Designing a nanobody against an EfeO-type cupredoxin-like domain

The surface covered by the nanobody lay on an EfeO-type cupredoxin-like domain-containing protein. Its strands presented tyrosines and an arginine, while the neighbouring loops mixed prolines and aliphatic side chains with polar and charged groups.

Target sequence: MIQKMLWIALAAIALLAGNALAQNSGTVTIALAARNSAFDRETITVPAGARVIIHFENRDRIPHNVSVYENGRAVKVIYYGRIINGLQDVQYEFTAPAQPGTHFFRCDLHPRGMIGDFVVE

Starting nanobody: QVQLQESGGGLEQPGGSLRLSCATSGVNLNDYQMGWYRQAPGKQRELVATFVVFGNIYYADFVEGRFTISRDNAKNTVYLQMNGLRPEDTAVYYCHAESKFLDDDDDGDYWGQGTQVTVSS

The predicted pose of the binder on its target:
């Protein structure tokens, strides 16, 4: 008499392949200042789709702002920052474009003299 | 070529009103950031009011709701309605046009010759 006992030991081997999909653009905070009708940086770089916070400090006695445009034609706005008076600061907040690209930021009151690149990567 | 000519200045009593006009030629007003500046004797020129993007308007704090900037595209004219005039509003008022585009061939920065506003004390 042969009786076979089937032992099924299922060792659940949880292979946790560390598929690190660590893909959060997250929040990026940019410090930007204006003095002598010039920004203190020429380029702002942010991840695509990031939540962008620009802490803008106006060190001049005249009003300034920061706005972000698709390009230098200033036809399509990405973000309009409200104008602040001299010797004030503000936090601007917006979502960066979802696709990488080189865009443009400026003071709308000095559109030819206060400009820079807004790079999304 | 853009040309700007102001009119409507004059002598007024405190609490009175004036309407300044800026006649423009050679321009589509939608392509320019139009605004008003003023300069009192011995002082720096200062921004009074300007159109900015998205139909927004900036007013300097000293305006205190007394002035209104407007435009009539059919007449190619920009206005500054000035109510509740005060002696400290005495200045030469300048119309200003700034191109919304960065174009190497267009300076994009135009001033009228100014119109005198005098408010008696």

Residues were numbered sequentially along each chain, without an antibody numbering scheme. Every structure and every gain, loss or lack of change below was a computed estimate rather than a measurement.

At the start, the binder's Q33 in CDR1 hydrogen-bonded to the backbone of target D108, and its framework residue L47 rested on target L109. CDR2 covered a largely hydrophobic patch including target P63, V77, Y80 and I83, while CDR3 reached target R73, R106, P111 and R112. Each round made swaps in the best binder so far, the working design, and was judged against it.

1. The swaps V52T and S99R were predicted to impair binding severely. V52 had only grazed target Y80 and I83, and S99 target P111. The variant could not be placed reliably on the target, and such faint contacts did not explain why. The starting nanobody remained the working design.

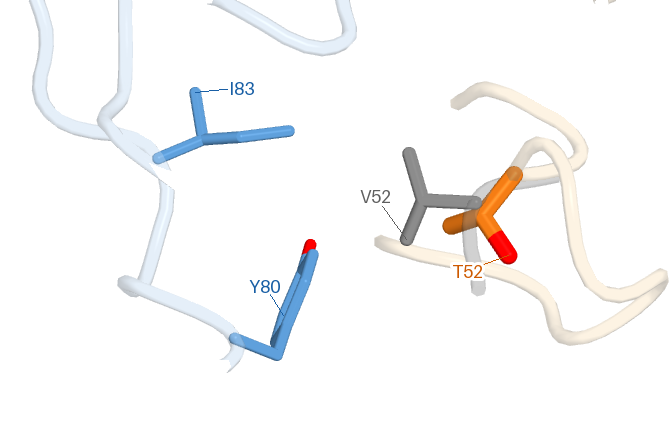
V52T beside target Y80 and I83, with the old side chain in gray, the new one in orange and target residues in blue. Each close-up shows one of several predicted models, with close polar atoms joined by dashes; only those that persist from model to model count as bonds in the text.

2. Y58K with K100V was predicted to impair binding greatly and was dropped. Y58 had lain against target P63 and I83 and hydrogen-bonded to target N85, while K100 had bonded through its backbone to target R106. No dependable pose emerged. Since valine retains those backbone groups, losing the aromatic ring seemed the likelier cause.

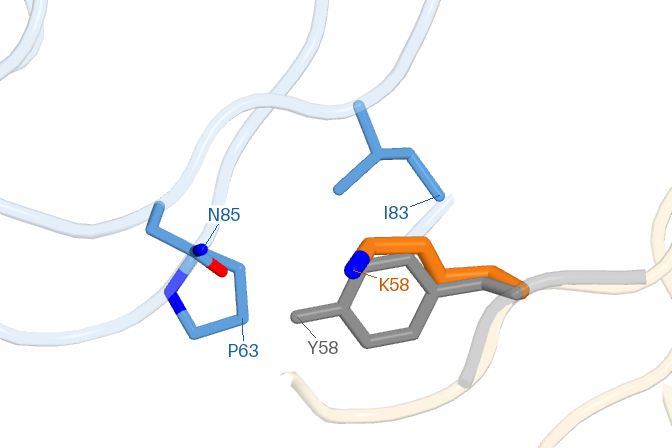
Y58K near target P63, I83 and N85.

3. E98V and D107Y, both in CDR3, were predicted to improve binding and entered the working design. V98 kept the contact with target P111 and added target R112, against which Y107 also settled where aspartate had only brushed it. Binder D103 gained contact with target R73. Fuller packing around the arginines may have helped, but neither swap was tested alone.

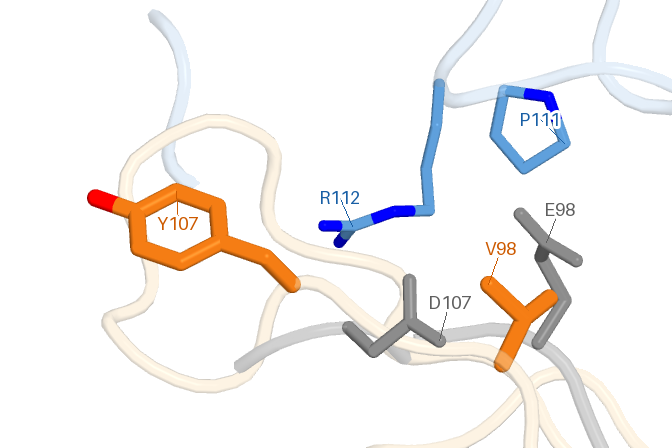
E98V and D107Y with target P111 and R112.

4. Next came Y58F and the reversal Y107D, which were predicted to improve binding and were kept. F58 held on to target P63 and I83 without the hydrogen bond to target N85. D107 hardly reached target R112, and binder N56 left target Y80. These losses did not explain the gain, but suggested that the hydroxyl at 58 was dispensable.

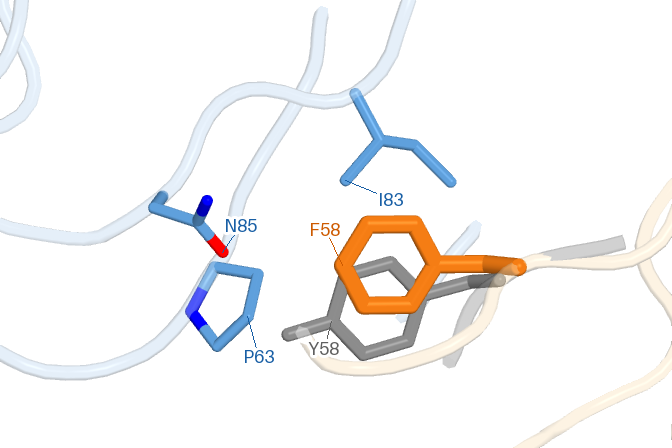
Y58F beside target P63, I83 and N85.

5. With S99R and L102D, binding was predicted to improve, and both were carried forward. L102 had contacted target G72, F104, R112 and I115; aspartate traded this packing and a backbone hydrogen bond for a salt bridge to target R112. CDR2 also gained contacts with target Y80, I83 and N85. R99 merely skimmed target P111, and its acceptance here cast suspicion on V52T in round 1, albeit in a different background.

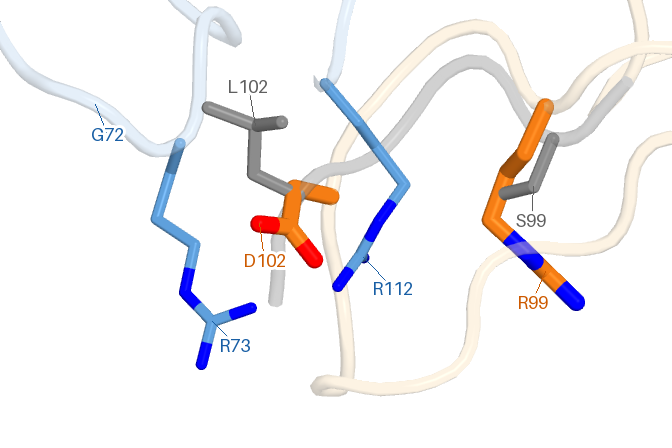
L102D and S99R with target G72, R73 and R112.

6. V53W and F58M together were predicted to impair binding sharply and were discarded. V53 had rested on target Y80, and F58 on target P63, I83 and N85. The variant had no trustworthy pose. Tryptophan may have been too bulky, or flexible methionine a poor substitute for a flat ring.

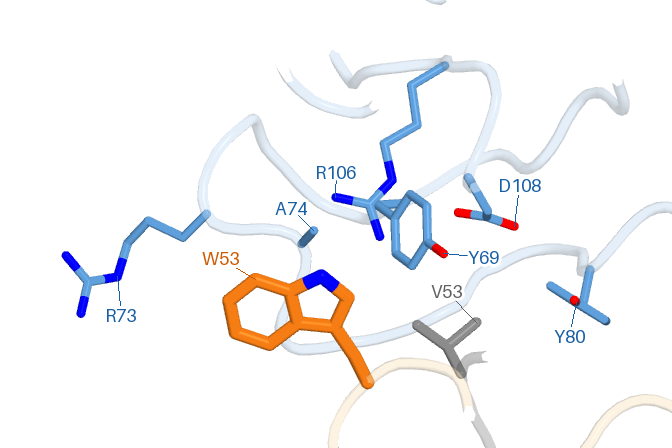
V53W amid target Y69, Y80, R106 and D108.

7. F54E plus D102S left predicted binding about the same, so the working design stood. E54 retained target V77 but lost target Y69. S102 gave up the salt bridge, touched target F104 and hydrogen-bonded to target R106 and the backbones of target G72 and P111. These bonds may have offset the losses.

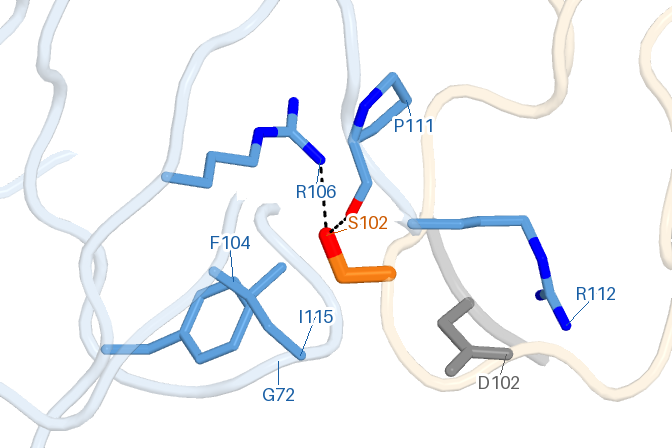
D102S among target G72, F104, R106, P111 and R112.

8. The pair Q33W and D104Y was predicted to impair binding heavily and was set aside. Q33 had bonded to the backbone of target D108, whereas D104 had scarcely met target R73. With no reliable pose to inspect, the better guess was that a large indole could not replace glutamine's amide.

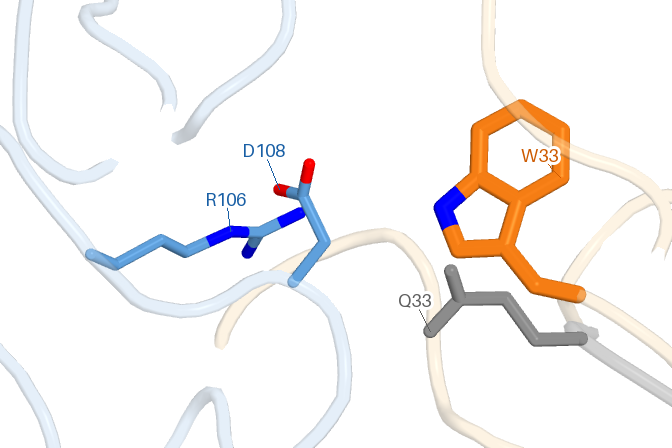
Q33W next to target R106 and D108.

9. Y59T and D102S were predicted to impair binding, and neither was kept. T59 lost tyrosine's slight contact with target N85, and S102 exchanged the salt bridge for a hydrogen bond to target R106. The serine lacked the backbone bonds seen in round 7, so its contacts apparently depended on the accompanying swap.

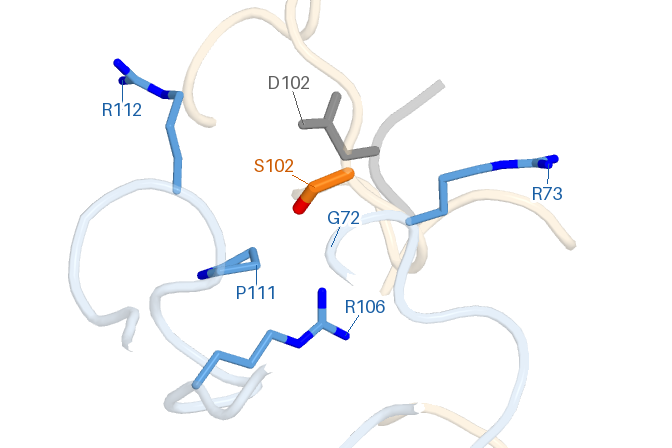
D102S with target G72, R73, R106, P111 and R112.

10. F101R and D102E were predicted to impair binding markedly, leaving the working design unchanged. F101 had covered target A74 and V75, but arginine kept only the latter. E102 leaned on target G72 and formed no salt bridge with target R112. Conserving the charge had not conserved the interaction, though either swap could have caused the drop.

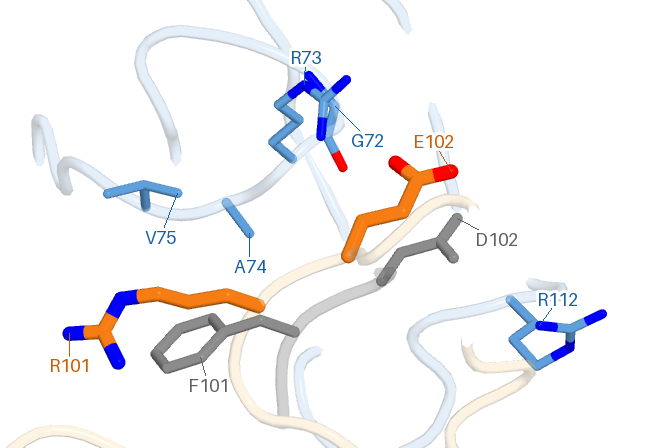
F101R and D102E near target G72, A74, V75 and R112.

11. Combining F58L with F101Q was predicted to impair binding severely, and both were rejected. The swaps removed one ring from target P63, I83 and N85 and another from target A74 and V75, and the binder's placement became uncertain. Either nonpolar contact may have mattered.

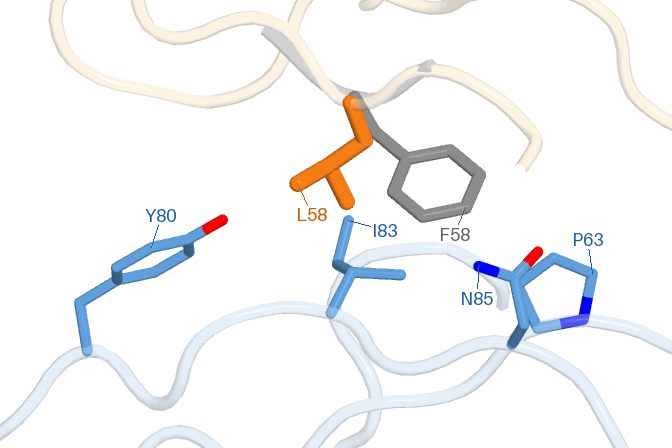
F58L beside target P63, Y80, I83 and N85.

12. F54I and D107Q were predicted to impair binding greatly and went no further. F54 had packed against target Y69 and V77, whereas I54 only grazed target V77 and Y80, and binder N56 lost target Y80. Q107 lacked the salt bridge that D107 by then made with target R112. Since tyrosine had been tolerated at 107, a poor fit of β-branched isoleucine was plausible, though unproven.

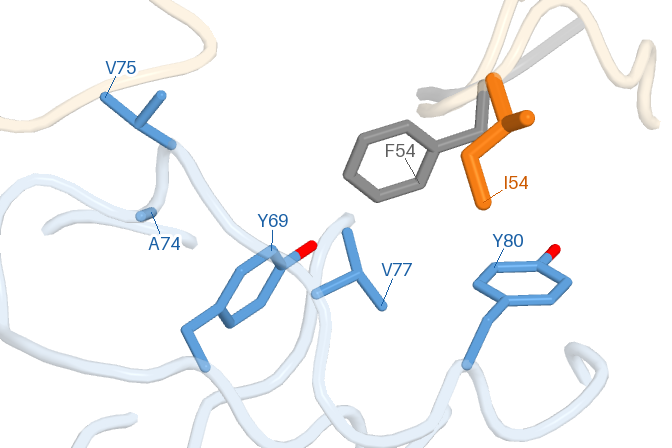
F54I with target Y69, V77 and Y80.

13. The reversals F58Y and D102L made little difference to predicted binding and were not adopted. Y58 regained its hydrogen bond to target N85. L102 lay against target P111 and R112, while binder D106 picked up a salt bridge to that arginine, perhaps compensating for the missing aspartate.

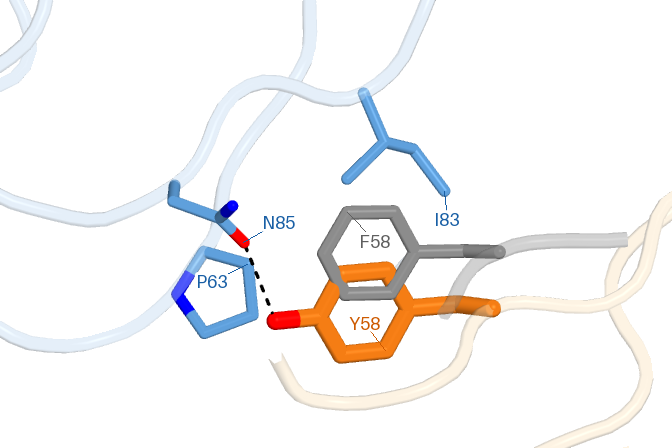
F58Y near target P63, I83 and N85.

14. F54A and F58L were predicted to impair binding drastically and were dropped. The rings had covered target Y69 and V77 and target P63, I83 and N85, respectively, and without them no credible pose was found. Every nonaromatic residue tried at 58 had coincided with this result, although always alongside another swap.

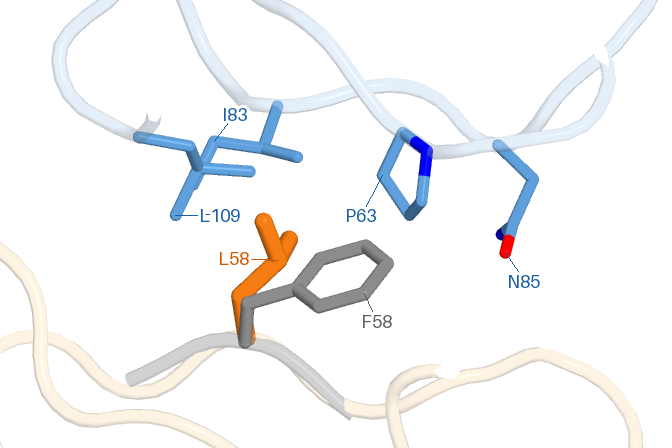
F58L with target P63, I83, N85 and L109.

15. After F54L and D102N, binding was predicted to improve, and both joined the working design. L54 kept target V77 but released target Y69. In place of the salt bridge, N102 nestled against target R73, paired backbones with it, and hydrogen-bonded to target R106 and the backbone of target G72. Binder V52 gained target Y80 and D108. An amide, able to donate and accept hydrogen bonds, may have suited this loop, but its contribution was not isolated.

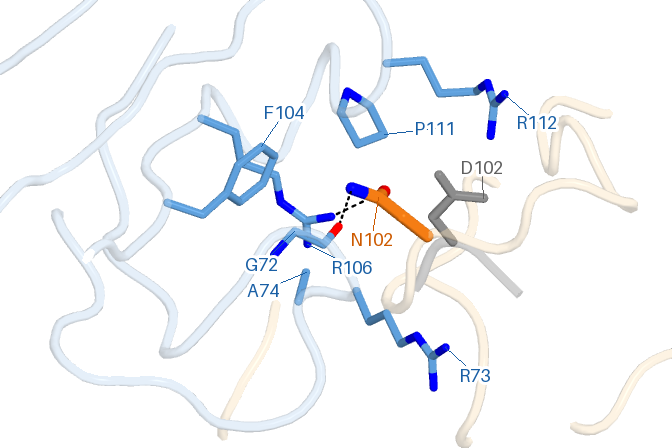
D102N among target G72, R73, R106 and R112.

16. F101L with N102H was predicted to impair binding strongly and was not retained. L101 shifted from target V75 to target R73 and A74. H102 lost asparagine's hydrogen bonds and only brushed target G72 and R73. Farther away, binder D61 lost target N85 and Q88, suggesting that the disturbance spread beyond CDR3.

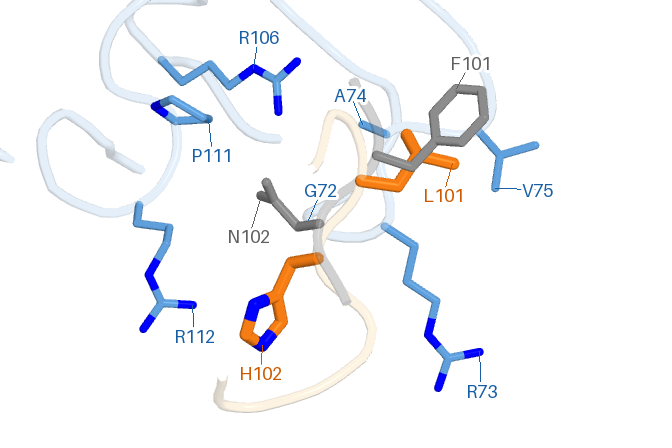
N102H and F101L with target G72, R73, A74, V75 and R106.

The best design came from round 15. It differed from the start by F54L, Y58F, E98V, S99R and L102N, and was predicted to bind far better, with a confidently modelled interface.

Final nanobody: QVQLQESGGGLEQPGGSLRLSCATSGVNLNDYQMGWYRQAPGKQRELVATFVVLGNIFYADFVEGRFTISRDNAKNTVYLQMNGLRPEDTAVYYCHAVRKFNDDDDDGDYWGQGTQVTVSS

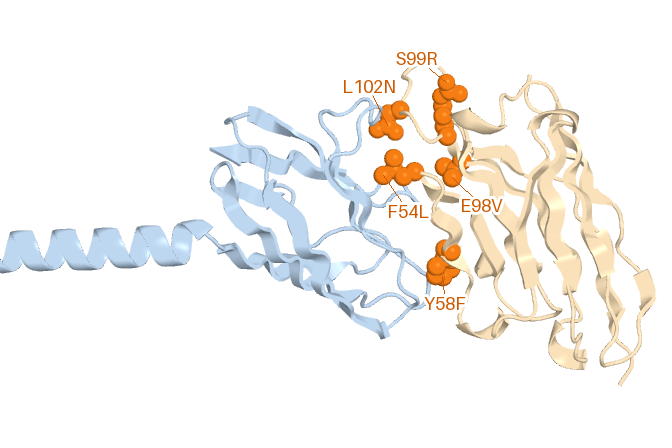
The final complex, with the target in pale blue, the binder in pale orange and side chains that differ from the start as orange spheres.

Overall, the predictions favored a binder with an aromatic ring at 58 over target P63 and I83, valines at 52 and 53 by target Y80, and leucine or phenylalanine at 54 on target V77, although glutamate was tolerated there. In CDR3 they favored valine at 98 on target P111, phenylalanine at 101 on target V75, and asparagine at the adaptable position 102, bonding to target G72, R73 and R106. The binder's Q33, D61 and K100 backbone supplied further hydrogen bonds, and its L47 covered target L109.

Because swaps came in pairs, the warnings were tentative. The predictions argued most consistently against removing the ring at 58 or 101. They also disfavored variants with tryptophan at 33 or 53, threonine at 52, alanine or isoleucine at 54, and glutamate or histidine at 102.